# Designing a minibinder for a Rhizobium ribbon-helix-helix protein

The target is a ribbon-helix-helix domain-containing protein from Rhizobium, or possibly one domain of it.

Target sequence: MTAAASLSFQPDDVDVLAGALYTWCAERNIKLRSQQGLSIASIAIDLYHAGHHTQDDLLVALHERELH

Starting minibinder: SFLLRFKREKLSEEEEKIVLRFIDEIIDEIAPDASEEDRKIIRELAKSSLGGNFFGFIAYILRQNKSDESAKKVVEEYVEAIIVLYEVAKRRQ

Backbone model:
């Protein structure tokens, strides 16, 4: 059993989630290992499970959430 | 984004060894208080997307005769993101 499967992640999920998280935080000068970075990661995981399975879709969904 | 434009590249055996060493070193540097169990899981998560966009970019960096420091910095950013994802996922169980 892989670590990804242990946490309910599929093999490609990690690349997509890490890419989106990194990109979001880098563009906004947010430190990844901060409470804000942890909050974005939690939102990204929720959005991923809601059907946003590409980095572009995740980033668009994160932007839309920020506007509201 | 720059990372999304890279085609998947396969790391050579030598390049893979370099990247795996960087992953281990970086986990020790940025998560020194992590348990051995946590470190193992973080390492496995970092390895789970071999051939993903980050590894494609790392292969590009290594092959463009960039310094080991440049490649290690990209690996560090990837590992940081993995650690954050792991911490959040673990807390949500």
């Amino acid at each position: 059993m892989t670590a990804a499967a242990s946490l309910s992640f599929q093999p490609d999920d990690v690349d997509v989630l890490a890419g989106a998280l990194y990109t979001w935080c880098a563009e906004r000068n947010i430190k990844l290992r901060s409470q804000q970075g942890l909050s974005i990661a939690s939102i990204a995981i929720d959005l991923y499970h809601a059907g946003h399975h590409t980095q572009d879709d995740l980033l668009v969904a994160l932007h839309e959430r920020e506007l509201h | 984004s720059f990372l999304l434009r890279f085609k998947r590249e396969k790391l050579s055996e030598e390049e893979e060894k370099i990247v795996l060493r960087f992953i281990d070193e970086i986990i020790d540097e940025i998560a020194p208080d992590a348990s051995e169990e946590d470190r193992k899981i973080i390492r496995e998560l970092a390895k789970s997307s071999l051939g993903g966009n980050f590894f494609g970019f790392i292969a590009y960096i290594l092959r463009q005769n960039k310094s080991d420091e440049s490649a290690k910095k990209v690996v560090e950013e990837y590992v940081e993101a993995i650690i954050v994802l792991y911490e959040v996922a673990k807390r949500r169980q």

All structures and binding effects here come from calculation, not from experiment.

## 1. What happens when the binder's glutamate 44 is changed to alanine?

Predicted binding is essentially unchanged, and the starting design remains the parent sequence. Glu44, in the binder's third helix, only grazes the target's Ala3, and alanine makes no lasting contact. Such a marginal side chain apparently has little to lose.

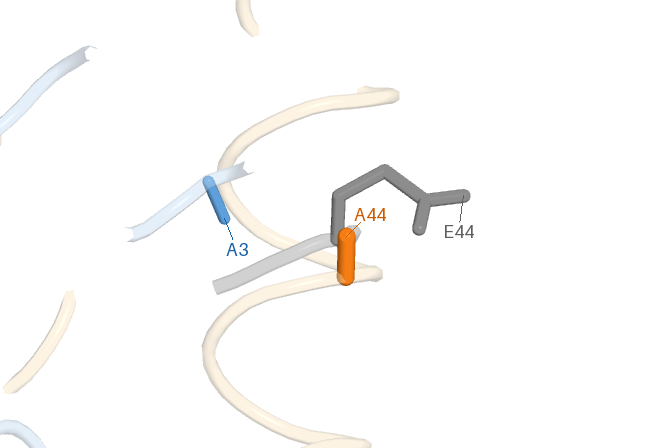
Glutamate 44 to alanine near the target's Ala3, with the old side chain gray, the new one orange and target residues blue. The close-ups each come from a single predicted structure, whose polar contacts are dashed; some don't hold up in repeat predictions, and the text doesn't count them.

## 2. What does changing glutamate 80 to lysine do?

The mutant is expected to be a stronger binder and becomes the parent sequence. In the fifth helix, Glu80 rests against the target's Arg33, while lysine reaches both Arg33 and Leu32.

Elsewhere, the binder's Ser1 gains a hydrogen bond to the target's Gln55, and its Leu3 meets Gly19. Its Glu77 loses a hydrogen bond to Tyr22, and its Val84 leaves Leu32. Charge pairing with Arg33 cannot explain the gain, since both side chains are now positive. Lysine's long carbon chain may instead suit Leu32.

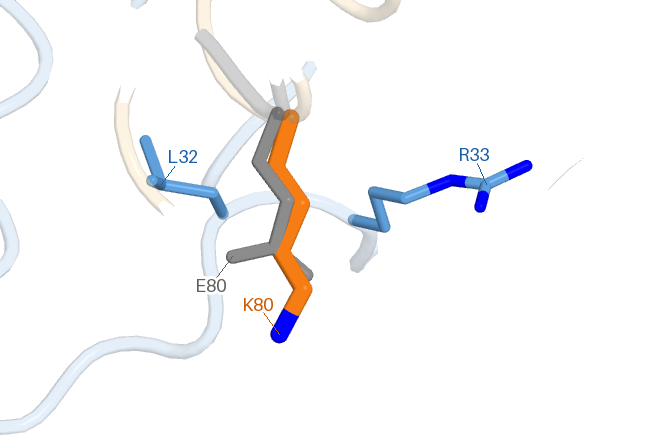
Glutamate 80 to lysine beside the target's Leu32 and Arg33.

## 3. How does the binder respond to changing leucine 85 to glutamate?

Predicted binding is greatly reduced, so the mutation is dropped. Leu85, in the fifth helix, nestles among the target's Leu17, Ala18, Leu21 and Ile45. With glutamate, the calculation finds no reliable placement for the binder. The likely cause is the cost of stripping water from a charge and burying it among nonpolar side chains.

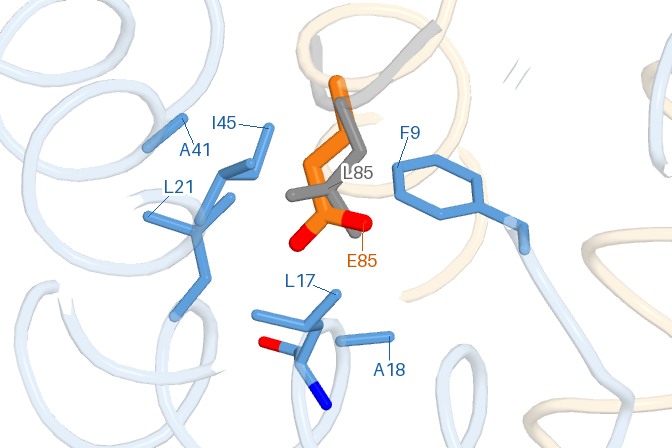
Leucine 85 to glutamate, with the variant laid onto the earlier pose, among the target's Phe9, Leu17, Ala18, Leu21, Ala41 and Ile45.

## 4. What comes of changing tyrosine 78 to methionine?

The modelled interface is about as good as before, and the parent sequence stands. Tyr78, also in the fifth helix, touches the target's Ala18, which methionine fails to do consistently. New contacts may compensate: the binder's Leu45 reaches the target's Val14, and its Phe54 reaches Ala18 and Gly19.

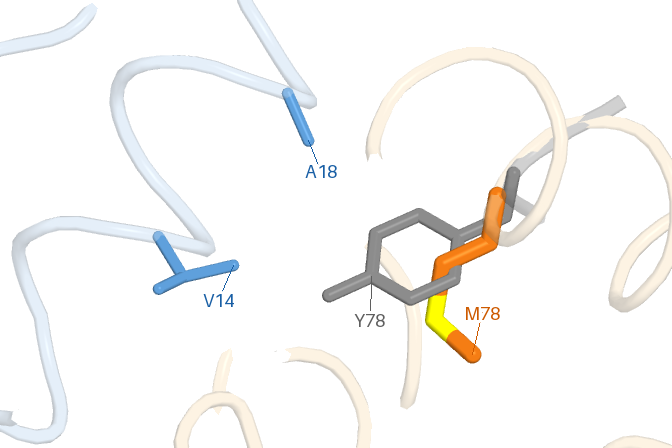
Tyrosine 78 to methionine near the target's Val14 and Ala18.

## 5. What is the effect of changing isoleucine 30 to lysine?

This mutation is expected to hurt and is not kept. Either residue at this second-helix position makes a backbone hydrogen bond to the target's Arg33. Around Arg33, the binder's Glu87 gains a salt bridge while its Lys80 loses contact. The binder's Val84 regains the target's Leu32, but its Ser1 and Leu3 let go of Gln55 and Gly19. Another positive charge near Arg33 may be unwelcome, though the contacts leave the cause open.

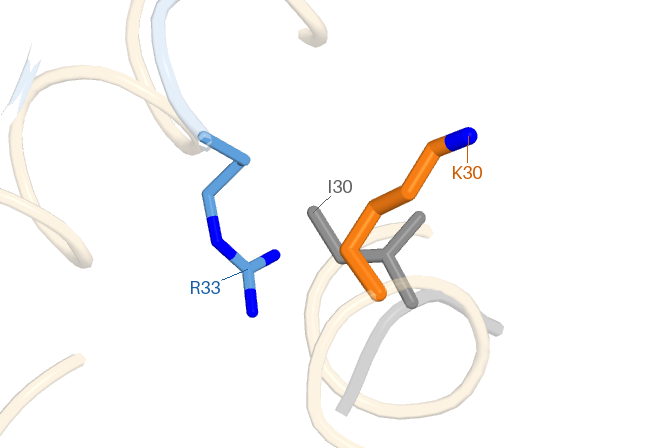
Isoleucine 30 to lysine beside the target's Arg33.

## 6. What follows from changing glycine 52 to lysine?

The calculation disfavors the mutation, and glycine stays. Gly52 lies in a binder loop just within reach of the target's Asp15. Lysine leans on Asp15 and forms a salt bridge with the target's Asp12, but the binder's neighboring Asn53 loses its backbone hydrogen bond to Asp15. Glycine allows backbone shapes that other residues resist, so the new charge pair may come at the price of a strained loop.

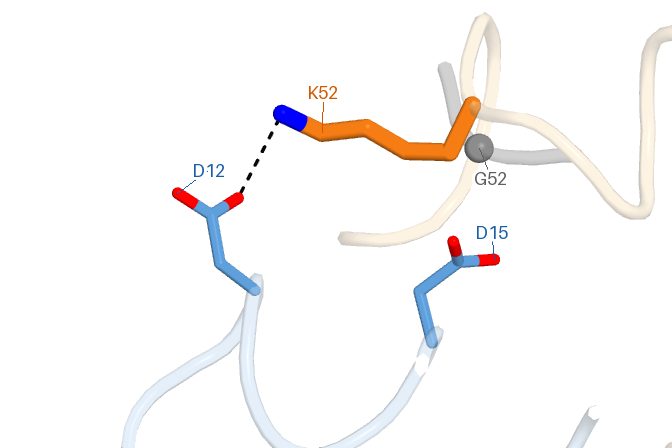
Glycine 52 to lysine beside the target's Asp12 and Asp15.

## 7. How does changing alanine 81 to isoleucine affect the interface?

The modelled interface deteriorates, so alanine is retained. From the fifth helix, Ala81 touches the target's Ala18 and Leu32, and isoleucine adds Leu21 and Tyr22. However, the binder's Val84 loses the target's Leu21, and its Leu85 loses Ala18. The branched side chain seems to wedge its neighbors away from a surface they already fit.

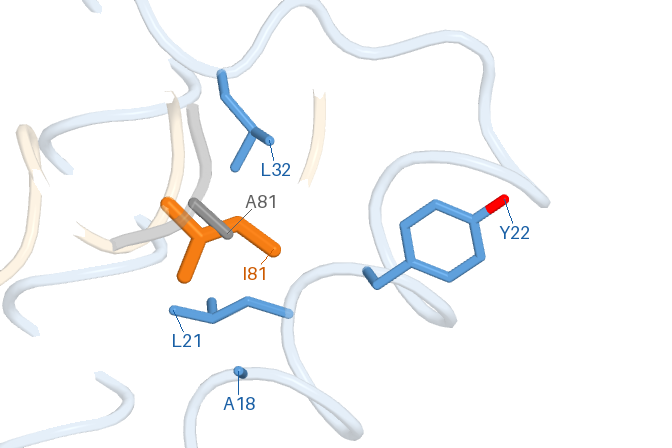
Alanine 81 to isoleucine among the target's Ala18, Leu21, Tyr22 and Leu32.

## 8. What happens on changing isoleucine 41 to tryptophan?

The mutation is expected to make little difference and is not adopted. Ile41, in the third helix, lies against the target's Ala3. Tryptophan keeps that contact and extends to the target's Thr2. This end of the target chain appears to have room for a large ring without rewarding it.

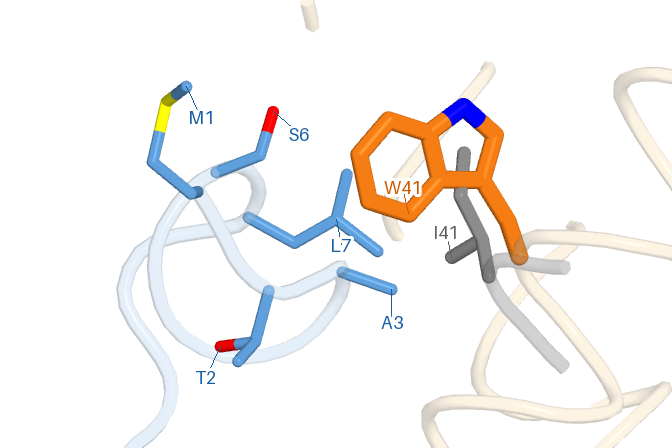
Isoleucine 41 to tryptophan near the target's Met1, Thr2, Ala3, Ser6 and Leu7.

## 9. What does changing leucine 3 to alanine do?

Predicted binding stays about level, and the parent sequence keeps its leucine. Leu3, in the first helix, touches the target's Gly19, whereas alanine has no persistent partner. The binder's Ser1 also loses its hydrogen bond to the target's Gln55. Neither contact seems essential in this parent sequence.

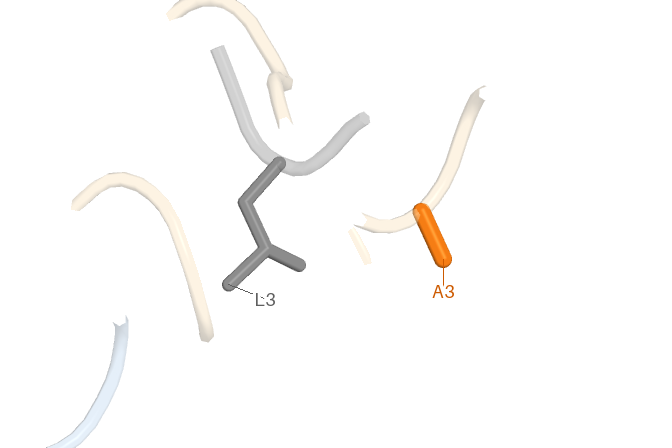
Leucine 3 to alanine, with the old binder laid onto the new pose and no target residue close enough to draw.

## 10. What comes of changing isoleucine 41 to tyrosine?

The calculation has no clear preference, so isoleucine remains. Tyrosine meets the target's Ala3 just as isoleucine does, and its hydroxyl adds no hydrogen bond to the target. Together with step 8, this suggests that several bulky side chains cover this spot equally well.

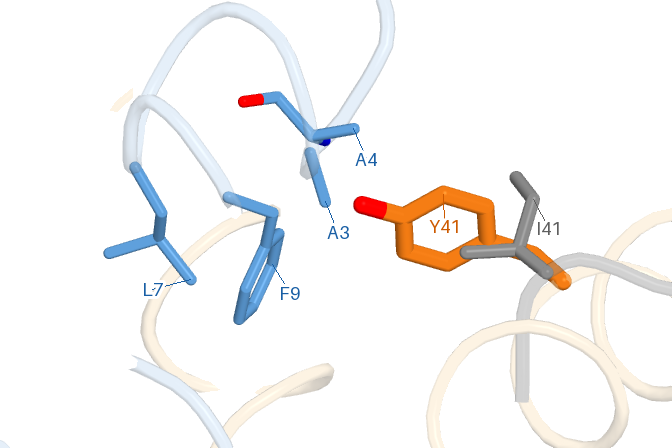
Isoleucine 41 to tyrosine near the target's Ala3, Ala4, Leu7 and Phe9.

## 11. How does the binder respond to changing serine 1 to tyrosine?

The mutant is expected to be a weaker binder and is set aside. At the tip of the binder chain, Ser1 hydrogen-bonds to the target's Gln55, while tyrosine merely brushes the target's Glu27. The binder's Arg5 gains a salt bridge with the target's Asp56, and its Leu3 loses Gly19. Since step 9 gives up the same hydrogen bond harmlessly, the ring's bulk may be part of the problem.

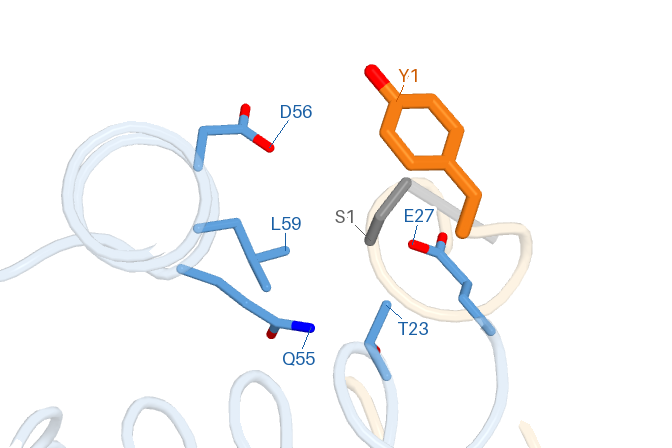
Serine 1 to tyrosine near the target's Thr23, Glu27, Gln55, Asp56 and Leu59.

## 12. What is the effect of changing asparagine 53 to serine?

Predicted binding is improved, and this mutant, which also carries Lys80, becomes the parent sequence. Asn53, in the fourth helix, bonds to the target's Asp15 through its backbone. Serine keeps that bond and adds side-chain hydrogen bonds to the target's Asp15 and Gln55.

The binder's Ser49 also gains a hydrogen bond to the backbone of Asp15, and its Leu4 settles against Gln55. The shorter side chain probably puts a hydroxyl at the right distance to link these polar partners.

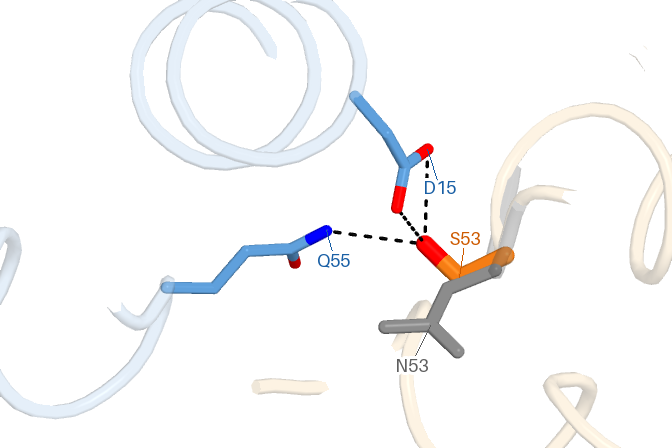
Asparagine 53 to serine with the target's Asp15 and Gln55.

## 13. What follows from changing serine 49 to lysine?

The calculation strongly disfavors this mutation, and serine stays. Ser49, in the third helix, sits against the target's Asp15 and hydrogen-bonds to its backbone. Lysine still touches Asp15 but trades that bond for a salt bridge with the target's Asp12, and the binder's Phe54 loses its own backbone bond to Asp15. As in step 6, reaching Asp12 does not pay, perhaps because a long side chain crowds the close fit around Asp15.

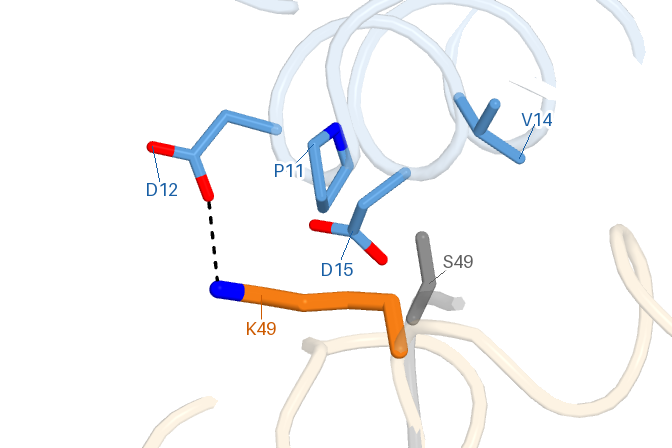
Serine 49 to lysine near the target's Pro11, Asp12, Val14 and Asp15.

## 14. How does changing leucine 3 to tryptophan affect the interface?

Predicted binding is reduced, so the parent sequence is retained. Leu3 now lies against the target's Gly19 and Tyr22, while tryptophan touches Tyr22 and Gln55. The binder's Ser1 and Leu4 both lose Gln55, and its Ser49 loses the bond to the target's Asp15 backbone. Given that alanine is tolerated in step 9, the likely trouble is a large ring displacing its neighbors.

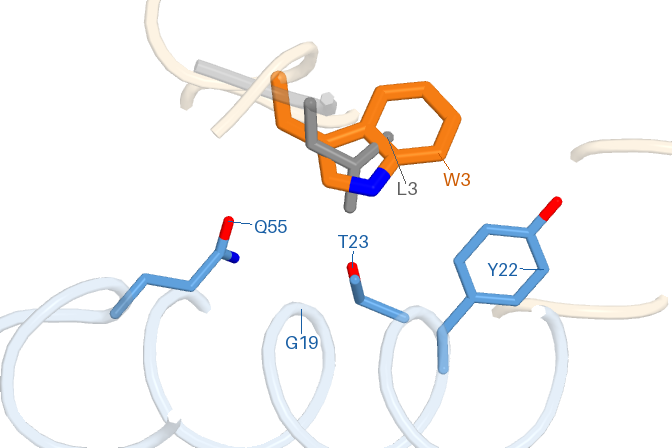
Leucine 3 to tryptophan near the target's Gly19, Tyr22, Thr23 and Gln55.

## 15. What happens when glycine 52 is changed to tyrosine?

The modelled interface deteriorates, and the mutation is discarded. Tyrosine makes fuller contact with the target's Asp15 than glycine does. Yet the binder's Ser49 loses its bond to the Asp15 backbone, and its Ser1 loses bonds to the target's Gln55 and Asp56. Both a charged and an aromatic replacement cost nearby hydrogen bonds, suggesting that this loop relies on glycine's small size or flexibility.

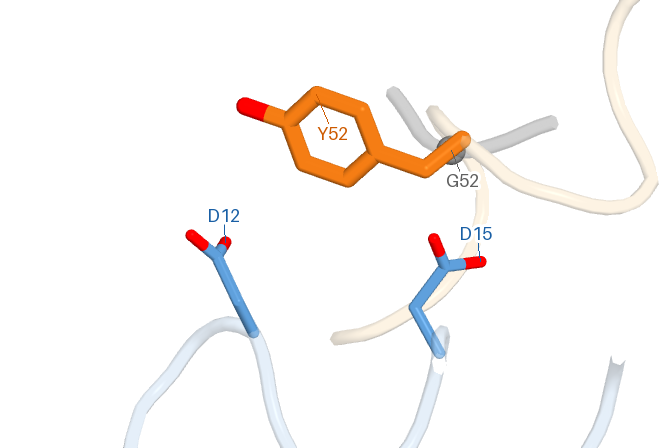
Glycine 52 to tyrosine beside the target's Asp12 and Asp15.

## 16. What does changing serine 1 to tyrosine do with Ser53 in place?

This time the mutant is expected to be a much weaker binder, and it is again dropped. Ser1 now bonds to the target's Gln55 through its side chain and to Asp56 through its backbone. Tyrosine gives up both and rests against the target's Thr23 and Leu59. The penalty may exceed that in step 11 because serine has more to lose in this parent sequence.

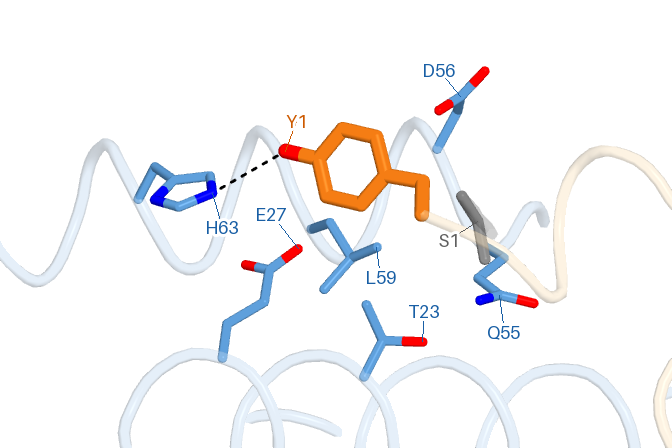
Serine 1 to tyrosine near the target's Thr23, Glu27, Gln55, Asp56, Leu59 and His63.

## 17. What comes of changing glutamate 87 to methionine?

The mutation is expected to hurt, so glutamate remains. Glu87, in the fifth helix, only skims the target's Arg33 and Leu38, and methionine skims just Leu38. The binder's Val84 and Val88 gain contacts with the target's Leu32 and Leu38, respectively, so packing does not explain the decline. A negative charge near Arg33 may help even without a steady salt bridge.

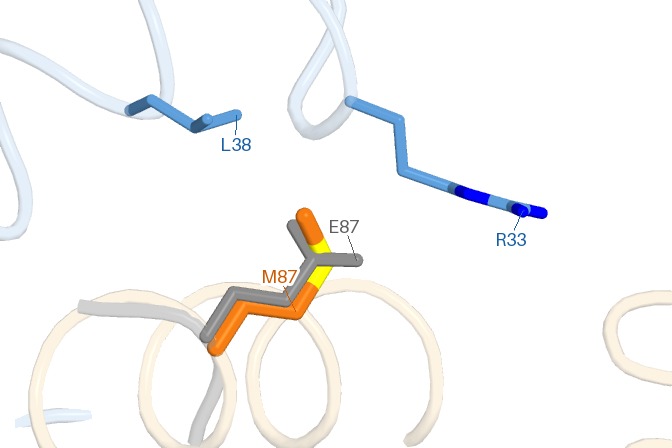
Glutamate 87 to methionine near the target's Arg33 and Leu38.

## 18. What is the effect of changing phenylalanine 54 to isoleucine?

Predicted binding is roughly unchanged, and phenylalanine is kept. Both residues reach from the fourth helix to the target's Tyr22, but with isoleucine, binder positions 54 and 49 lose their hydrogen bonds to the target's Asp15. New packing may offset this: the binder's Ser49, Val74 and Ala81 meet the target's Val14, Tyr22 and Leu21, respectively.

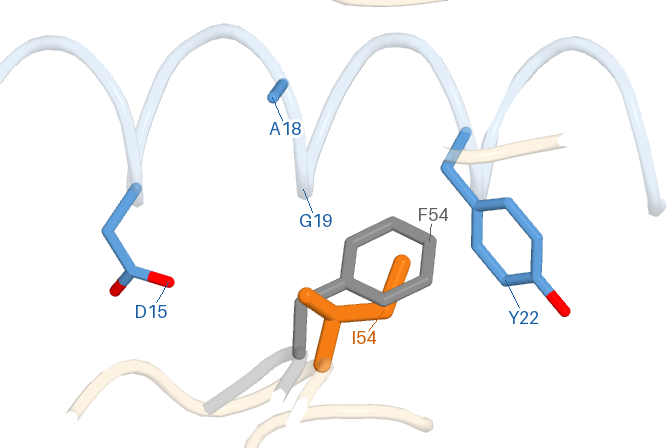
Phenylalanine 54 to isoleucine near the target's Asp15, Ala18, Gly19 and Tyr22.

## The resulting design

The best design combines glutamate 80 to lysine with asparagine 53 to serine. It is expected to be a much stronger binder than the starting design, and its interface is modelled with confidence.

Final sequence: SFLLRFKREKLSEEEEKIVLRFIDEIIDEIAPDASEEDRKIIRELAKSSLGGSFFGFIAYILRQNKSDESAKKVVEEYVKAIIVLYEVAKRRQ

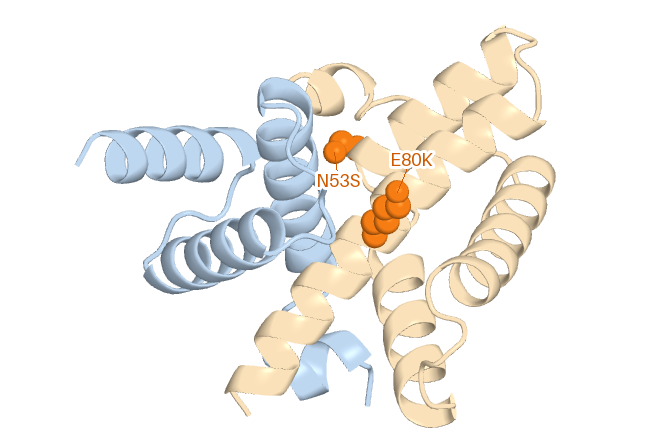
The whole final complex, with the target pale blue, the binder pale orange and the side chains that differ from the start as orange spheres.

## What this target wants from a binder

The predictions favor a snug nonpolar core along the binder's fifth helix, with leucine at 85 facing the target's Leu17, Ala18, Leu21 and Ile45, and a small residue at 81. Near the target's Leu32 and Arg33, they prefer lysine at 80, glutamate at 87 and isoleucine at 30. The binder's Leu45, Val84 and Val88 add packing, and its Arg92 bonds to the target's Ser42 and Asp46, though no step tests these positions.

Around the target's Asp15, Gln55 and Asp56, the calculation favors small residues: serines at binder positions 1, 49 and 53 for hydrogen bonding, and glycine at 52. Positions 41, 44, 54 and 78 tolerate the replacements tried, and position 3 accepts alanine.

The predictions argue against burying a charge at 85, adding bulk at 1, 3, 52 or 81, and reaching for the target's Asp12 with lysine at 49 or 52. An added contact is often a poor trade when it displaces existing ones.